Engineer: The target is a bacterial two-component system response regulator, or possibly one domain of it.
Target sequence: MPQSANILVIEDEEPMRVLLAAELADEGYDVVTAASGEEGLALFDAKRPDLVILDIKMAGIGGMKTLELMRERTLDVPVLLFTAYPEYKQDFNAWASDDYVVKSSDMAPLKEKIRFHLSARRNR
Starting nanobody: QVQLVESGGGLVQAGGSLRLSCAASGRTDSINAIGWFRQAQGKEREFVATINWNSGSTYYTNSVKGRFTISRDDATNTVYLQMNSLKPEDTAIYYCAAKVPRFGGGFFRVSGYDYWGQGTQVTVSS

Predicted starting complex, target first:
Amino acid sequence: MPQSANILVIEDEEPMRVLLAAELADEGYDVVTAASGEEGLALFDAKRPDLVILDIKMAGIGGMKTLELMRERTLDVPVLLFTAYPEYKQDFNAWASDDYVVKSSDMAPLKEKIRFHLSARRNR
Amino acid sequence: QVQLVESGGGLVQAGGSLRLSCAASGRTDSINAIGWFRQAQGKEREFVATINWNSGSTYYTNSVKGRFTISRDDATNTVYLQMNSLKPEDTAIYYCAAKVPRFGGGFFRVSGYDYWGQGTQVTVSS
Repeated sequence: MPQSANILVIEDEEPMRVLLAAELADEGYDVVTAASGEEGLALFDAKRPDLVILDIKMAGIGGMKTLELMRERTLDVPVLLFTAYPEYKQDFNAWASDDYVVKSSDMAPLKEKIRFHLSARRNR
Repeated sequence: QVQLVESGGGLVQAGGSLRLSCAASGRTDSINAIGWFRQAQGKEREFVATINWNSGSTYYTNSVKGRFTISRDDATNTVYLQMNSLKPEDTAIYYCAAKVPRFGGGFFRVSGYDYWGQGTQVTVSS
């Protein structure tokens, strides 16, 4: 199902960034990674991805400001928040993301939500 | 529960302005966003604008940026959509909708909203 979809992963921790890139490439996605919100926005501007995975807790401008700036550019690209901190649920509902996934060793929930949001985008 | 009543629709010439109102009542302290959607004849309901109830942040679909402004009046629990420089393609039934805090749907999709008004017609003549 996911054919050549471009995913932008914004995650400041290299081990997690490498893991996500590998796991999603195995699913058939074209994955581009960024280590910061600033780098992520530059890549977003250079080539619009089909979906963004965004870590909330990052240094620099942080995940929430990165999300805000992406939404100023377009509302069409799904953004999935990906965090180790489940307490952000209330902040999640106040922010302009499409979904929320808690980081764990089980990548199946993230992969399921990626498929859902890519499919829903195609069926608009 | 939450009840929404739209008003302010009507017929206007291209280039004109209208202000839509959405009066919210009931359990409004649980609302996370109020937004506007529209449905042109023969088309699907589409996102227009929304305002985040907690932060006050506003979002607009690209075709209305710079022409439409969403705002709120906390004293009256009313959300407004000021529509300027109207075009014939803005003709549609306009619905206001309210989102409660829940997982899924986001702020920019019909599926993210839980309560809906009955709609108000906006017709823009050439």
None of this was tested at the bench: the structures and the effects of every edit alike are output from a structure prediction model.

Engineer: The first design is F103W, with residues counted sequentially along each chain. Is it a weaker or stronger partner for the target than the starting nanobody?

Analyst: Weaker, by prediction, so the starting nanobody remains the reference. Position 103 is in the binder's CDR3, where Phe103 packs against the target's Asp99 and Tyr100, on a strand. With tryptophan the model settles on no reliable placement, so no replacement contacts can be read. Tryptophan keeps the aromatic character but is larger, and the extra bulk may be what fits poorly.

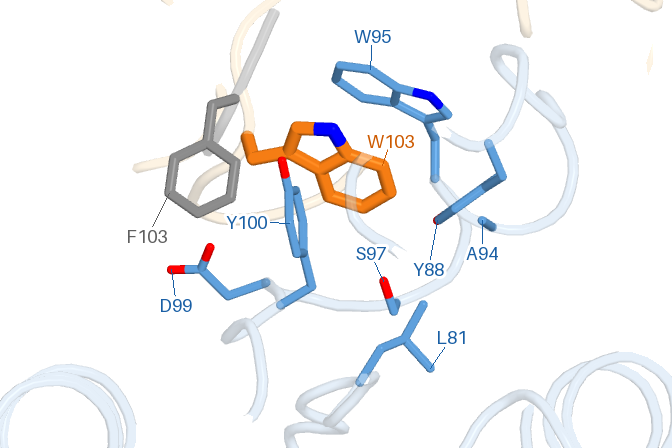
Close-up of F103W, with the old side chain in gray, the new one in orange and target residues, including Trp95, Asp99 and Tyr100, in blue. Here and below, any dashes link polar atoms that lie close in one sampled model; the text goes by what most predictions agree on, which may be fewer bonds.

Engineer: Next is F107S, also in CDR3. Does this replacement represent an improvement in binding to the target?

Analyst: Yes, a predicted improvement, and F107S becomes the reference. The binder's Phe107 packs on the target's Asn93, Trp95 and Ala96. Ser107 touches only Trp95, but its side chain also hydrogen-bonds to that residue's backbone. Three CDR2 residues of the binder, Thr50, Asn52 and Tyr59, now pack on Trp95 as well. A plausible reading is that a small polar side chain satisfies the backbone here and leaves the tryptophan open to its neighbors.

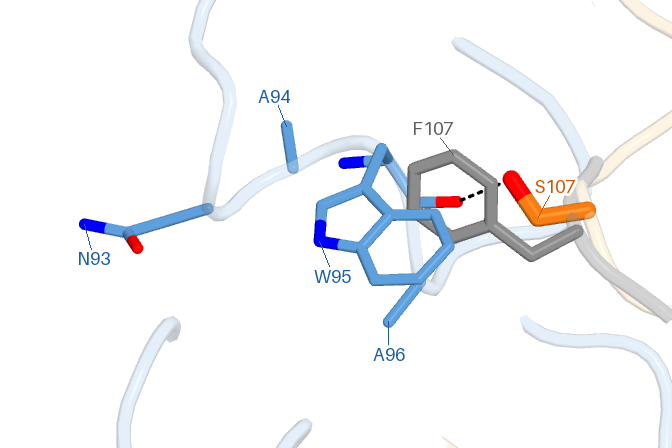
Close-up of F107S, with the target's Asn93, Ala94, Trp95 and Ala96.

Engineer: Back to position 103, this time with F103E. I need a binder at least as good as the reference. Does this one clear that bar?

Analyst: Yes, and it is predicted to surpass it, so F103E is carried forward. In the reference, the binder's Phe103 packs on the target's Lys89, a helix residue. Glu103 keeps that contact and adds salt bridges to Lys89 and Lys113. There is a cost: the backbone hydrogen bonds from the binder's Gly105 and Gly106 to Asp98 disappear. The likely gain is opposite charge, since a negative side chain suits two lysines better than a neutral ring does.

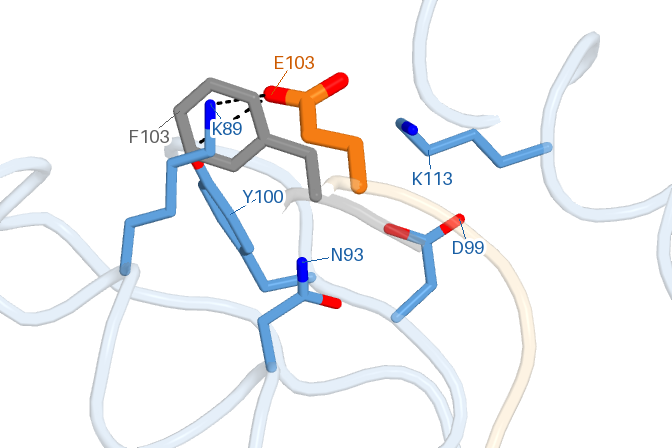
Close-up of F103E, with target residues including Lys89, Asp99, Tyr100 and Lys113.

Engineer: The neighboring CDR3 residue is a glycine. Is the G104K design a weaker or stronger partner for the target?

Analyst: Much weaker, according to the prediction, and the reference stands. Gly104 makes only slight contact with the target's Asp98 and Asp99. Lysine's positive charge would seem welcome beside two aspartates, yet the model finds no dependable position for it. The contacts don't settle why; one possibility is that there is little room for any side chain at this point in the loop.

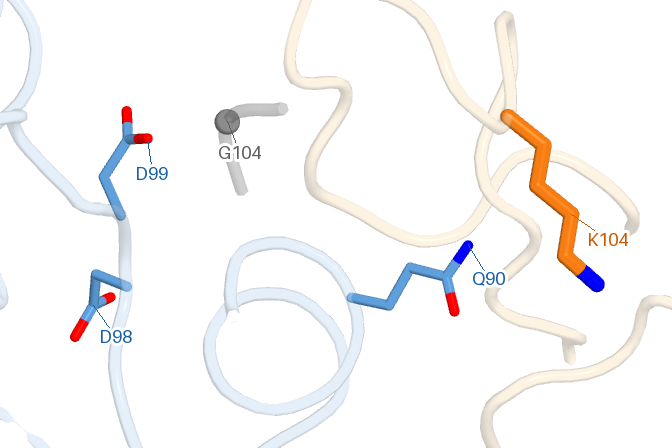
Close-up of G104K, laid onto the earlier design's pose, with the target's Gln90, Asp98 and Asp99.

Engineer: Now a pair: N32Y/S55H, one replacement in CDR1 and one in CDR2. Does it represent an improvement in binding?

Analyst: Yes, a predicted improvement, and both replacements are carried forward. The binder's Asn32 packs on the target's Ala94; Tyr32 packs on Trp95 instead. Ser55 has no steady contact with the target, whereas His55 packs on Phe92 and Trp95 and hydrogen-bonds to the backbone of Phe92. Glu103 loses its packing on Lys89 along the way. Aromatic side chains probably suit this aromatic patch of the target, but the two changes arrive together, so neither can be credited alone.

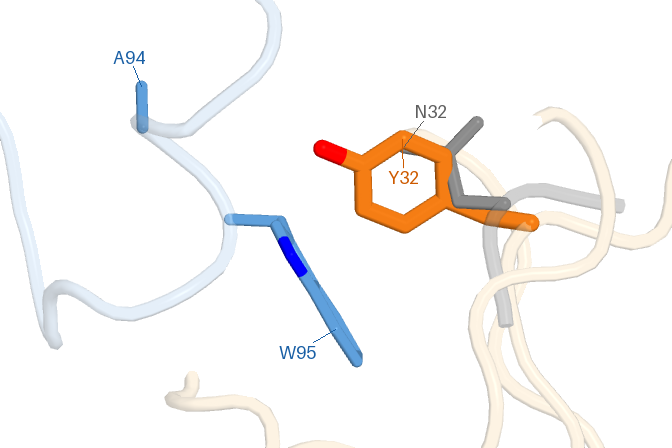
Close-up of N32Y, with the target's Ala94 and Trp95.

Engineer: Another pair, Y59E/S107D, puts an acid in CDR2 and another in CDR3. Does it at least match the reference?

Analyst: No, it is predicted to fall far short, and the reference is unchanged. The binder's Tyr59 packs on the target's Arg71, Leu75, Trp95 and Ala96, while Ser107 packs on Trp95 and bonds to its backbone. Neither acid is placed with confidence. Glutamate could in principle attract Arg71, but it gives up an aromatic ring that covers a largely nonpolar surface, which may matter more. The pair doesn't show how much of the loss belongs to each change.

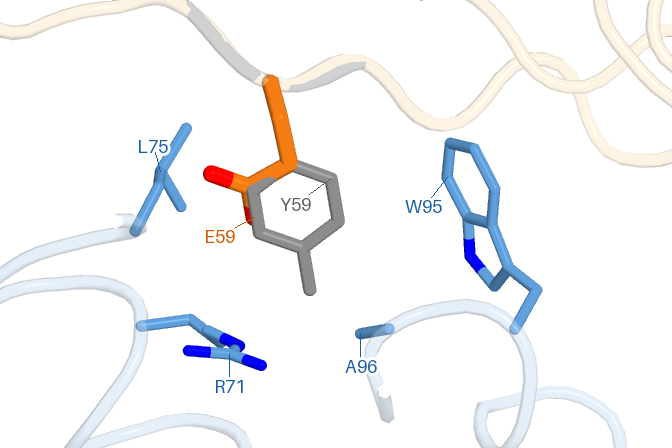
Close-up of Y59E, laid onto the earlier design's pose, with the target's Arg71, Leu75, Trp95 and Ala96.

Engineer: Then F108H/R109D, two adjacent CDR3 positions. Weaker or stronger?

Analyst: Much weaker, the model predicts, so nothing changes in the reference. The binder's Phe108 packs on the target's Arg71, Leu75 and Ala96. Arg109 forms a salt bridge with Asp98 and hydrogen-bonds to the backbone of Leu75, although it also sits near the like charges of Arg71 and Arg124. Neither new side chain has a trustworthy placement. Replacing arginine with aspartate swaps attraction to Asp98 for likely repulsion, but the histidine could be contributing too.

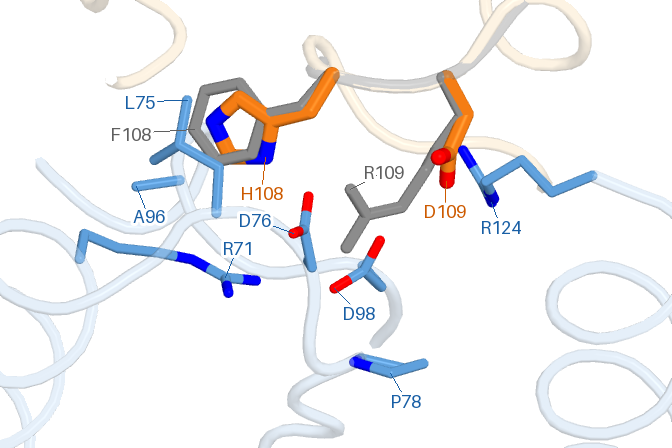
Close-up of F108H/R109D, laid onto the earlier design's pose, with target residues including Arg71, Leu75, Ala96 and Asp98.

Engineer: Position 59 comes up again in Y59R/G105T, which also changes a CDR3 glycine. Is this an improvement?

Analyst: No, a large predicted regression, and the reference holds. Tyr59 has the same broad contacts as before, on Arg71, Leu75, Trp95 and Ala96 of the target, and Gly105 only grazes Asp98. The model commits to no position for either new residue. Arginine at 59 would bring a positive charge toward the target's Arg71, a probable drawback, though the threonine's share is unknown.

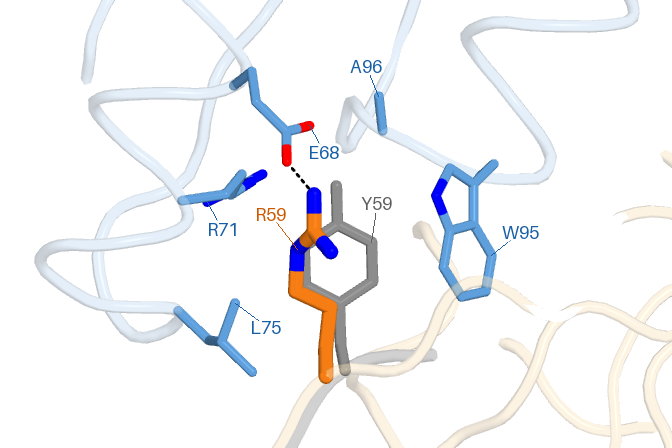
Close-up of Y59R, with target residues including Arg71, Leu75, Trp95 and Ala96.

Engineer: R109K is a gentler change, since the positive charge stays. Does it clear the bar set by the reference?

Analyst: No, it is predicted to land far below it, and Arg109 stays. The binder's Lys109 preserves the salt bridge with the target's Asp98 but loses the hydrogen bond to the backbone of Leu75. Ala33 of the binder picks up packing on Trp95, with no evident compensation. Charge alone therefore seems insufficient here; the additional hydrogen bond that arginine makes may be important.

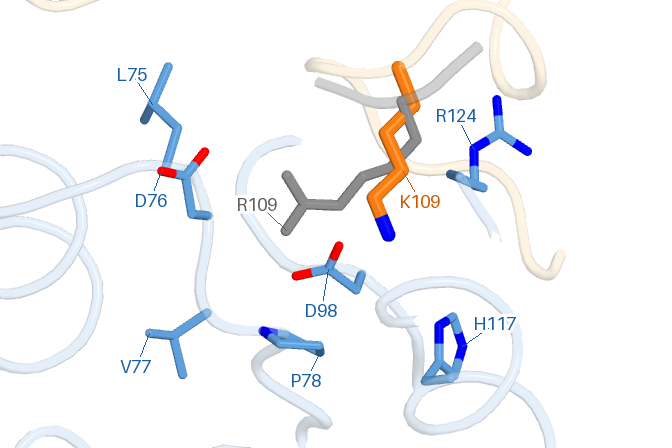
Close-up of R109K, with target residues including Leu75, Asp76, Asp98 and Arg124.

Engineer: F108W keeps an aromatic ring at 108. Is it a weaker or stronger partner?

Analyst: Much weaker, as modelled, and the reference is kept. Phe108 packs on the target's Arg71, Leu75 and Ala96, and tryptophan in its place has no confident position. Because the aromatic character is retained, the larger size is the likelier problem.

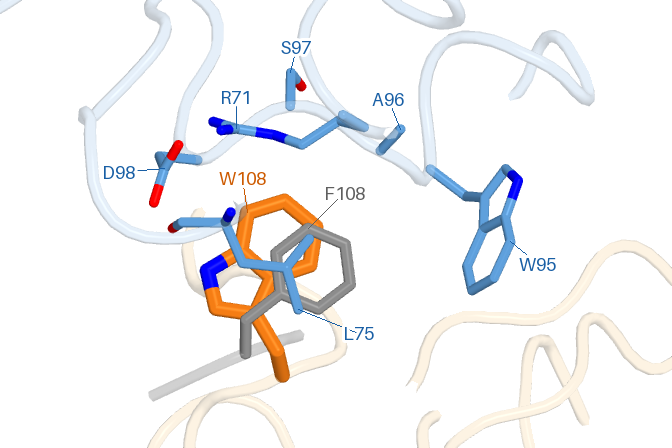
Close-up of F108W, with target residues including Arg71, Leu75, Trp95 and Ala96.

Engineer: N52F/R109D joins a CDR2 replacement to a CDR3 one. Does it represent an improvement?

Analyst: No, a large regression is predicted, leaving the reference in place. The binder's Asn52 packs on the target's Trp95, and Arg109 has the Asp98 salt bridge and the Leu75 backbone bond described earlier. Neither replacement is confidently positioned. Aspartate near Asp98 again suggests repulsion, but the effect of phenylalanine at 52 can't be separated from it.

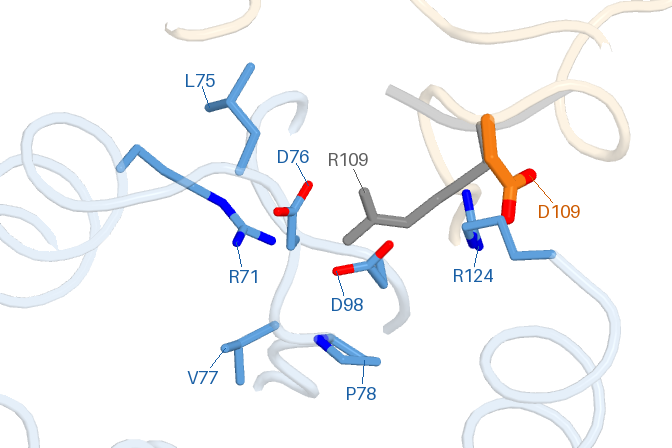
Close-up of R109D, laid onto the earlier design's pose, with target residues including Arg71, Leu75, Asp98 and Arg124.

Engineer: Y59E now stands alone, without the change at 107. Is it at least as good as the reference?

Analyst: No, far from it, by prediction, and Tyr59 is retained. This time the contacts can be read: Glu59 packs only on the target's Leu75, where Tyr59 also covers Arg71, Trp95 and Ala96. The lost aromatic surface is a reasonable explanation, and no salt bridge to Arg71 appears in return. This single replacement is costly without any help from position 107.

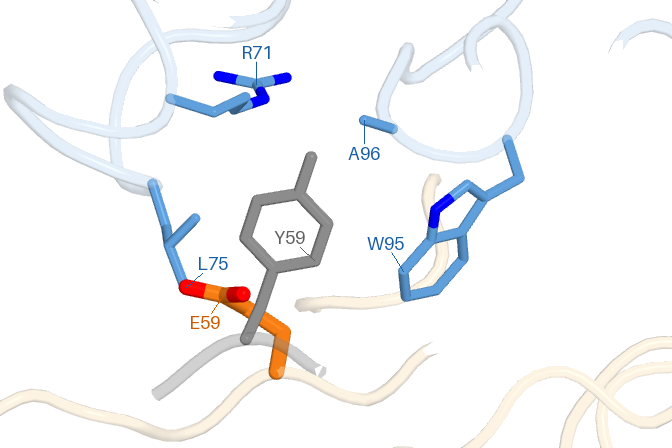
Close-up of Y59E, with the target's Arg71, Leu75, Trp95 and Ala96.

Engineer: R109Q removes the charge but leaves a polar side chain. Weaker or stronger?

Analyst: Much weaker, the prediction says, so the reference keeps its arginine. The binder's Gln109 makes a hydrogen bond to the target's Asp98 and packs on Arg124, but the salt bridge and the bond to the backbone of Leu75 are both gone. A neutral side chain can't replace the charge attraction to Asp98, which fits the result.

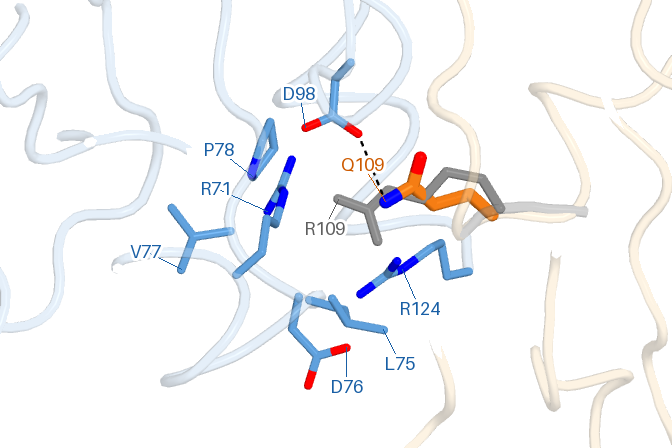
Close-up of R109Q, with target residues including Leu75, Asp76, Asp98 and Arg124.

Engineer: S107L puts a greasy side chain back at 107. Is that an improvement?

Analyst: No, a large predicted regression, and Ser107 stays. The binder's Leu107 has only faint contact with the target's Trp95, Ala96 and Ser97, and it can't make the serine's hydrogen bond to the backbone of Trp95. Nearby, Thr50 and Asn52 come off Trp95, and His55 comes off Phe92. Arg109 gains a bond to the backbone of Asp76, which doesn't offset the rest. The missing polar group is a likely cause.

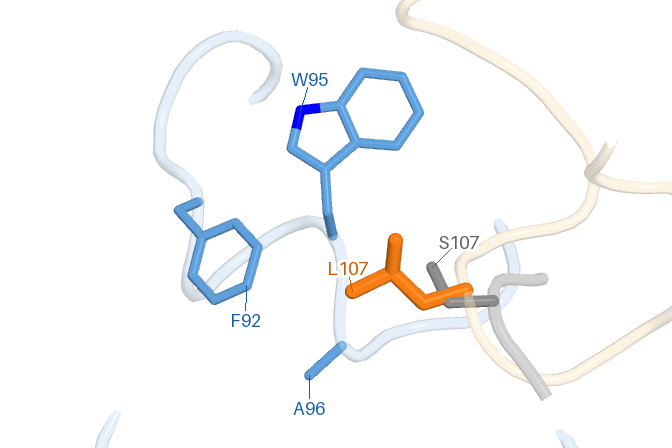
Close-up of S107L, with the target's Phe92, Trp95 and Ala96.

Engineer: R102D/E103I changes two neighbors in CDR3, moving the acid one position along. Does it clear the bar?

Analyst: Yes, and it is predicted to exceed it, so both replacements join the reference. Neither Arg102 nor Glu103 has a steady contact with the target beforehand. Asp102 now packs on Lys89 and forms a salt bridge with it, while Ile103 packs on Lys89, Ala94, Asp99 and Tyr100. The binder's Gly105 also regains a backbone hydrogen bond with Asp98. An acid facing a lysine beside a nonpolar side chain is a sensible combination, but the pair doesn't reveal which half matters more.

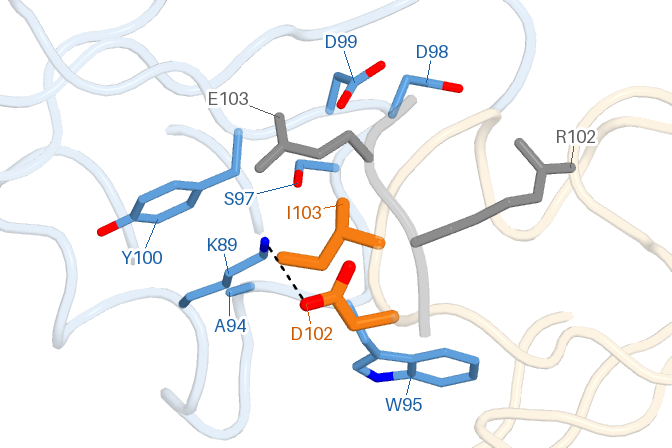
Close-up of R102D/E103I, with the old binder laid onto the new pose and target residues including Lys89, Ala94, Asp99 and Tyr100.

Engineer: G104V returns to the glycine at 104 with a smaller, uncharged side chain. Is it a weaker or stronger partner?

Analyst: Much weaker, it is predicted, and Gly104 stays. The glycine's light contact with the target's Asp98 and Asp99 gives way to a valine with no reliable placement. Lysine at this position is also predicted to be far worse, so the shared feature, any side chain at all, is the more likely problem than charge.

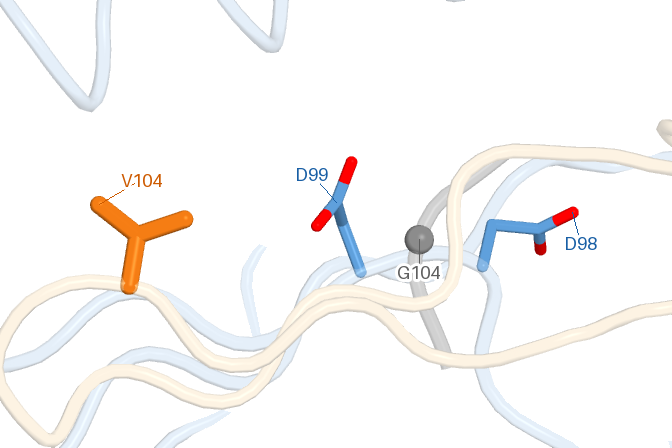
Close-up of G104V, laid onto the earlier design's pose, with the target's Asp98 and Asp99.

Engineer: Which design stands at the end?

Analyst: The overall best is the reference carrying N32Y, S55H, R102D, F103I and F107S relative to the start. It is predicted to be a far better binder than the starting nanobody, with a confidently modelled interface.
Final design: QVQLVESGGGLVQAGGSLRLSCAASGRTDSIYAIGWFRQAQGKEREFVATINWNHGSTYYTNSVKGRFTISRDDATNTVYLQMNSLKPEDTAIYYCAAKVPDIGGGSFRVSGYDYWGQGTQVTVSS

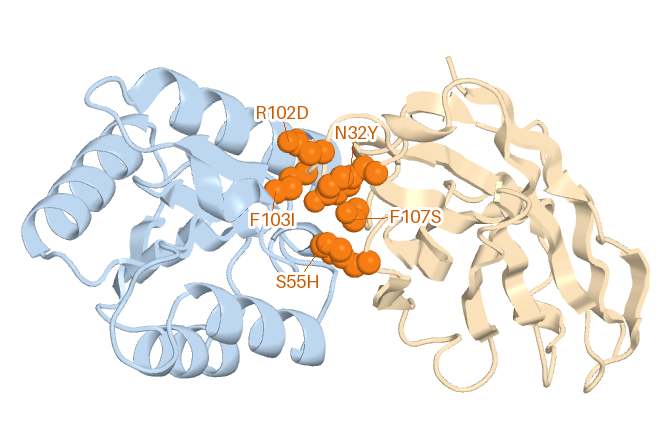
The whole final complex, with the target in pale blue, the binder in pale orange and the side chains that differ from the start as orange spheres.

Engineer: What does this target want from a binder?

Analyst: The predictions favor a binder that surrounds the target's Trp95 and anchors on both sides of it. At the center, position 107 favors a small polar serine that bonds to the Trp95 backbone; phenylalanine and leucine both do worse. Tyr59 should stay aromatic, because glutamate alone is very costly; arginine also fails, though only alongside another change. Tyr32 and His55 add aromatic contacts to Trp95 and Phe92, but their benefit is known only as a pair.

On one side, Arg109 looks essential: it pairs with Asp98 and bonds to the Leu75 backbone, and neither lysine nor glutamine preserves both. Aspartate there fares badly too, though always in company. Phe108 covers Arg71, Leu75 and Ala96, and tryptophan is a poor substitute.

On the other side, Lys89 favors a nearby acid. Glutamate at 103 helps at first, and Asp102 with Ile103 then does better, again as a pair. Tryptophan at 103 is best avoided. Gly104 should remain glycine, since both a charged and a nonpolar side chain are strongly disfavored. Gly105 is less certain, having changed only together with Tyr59.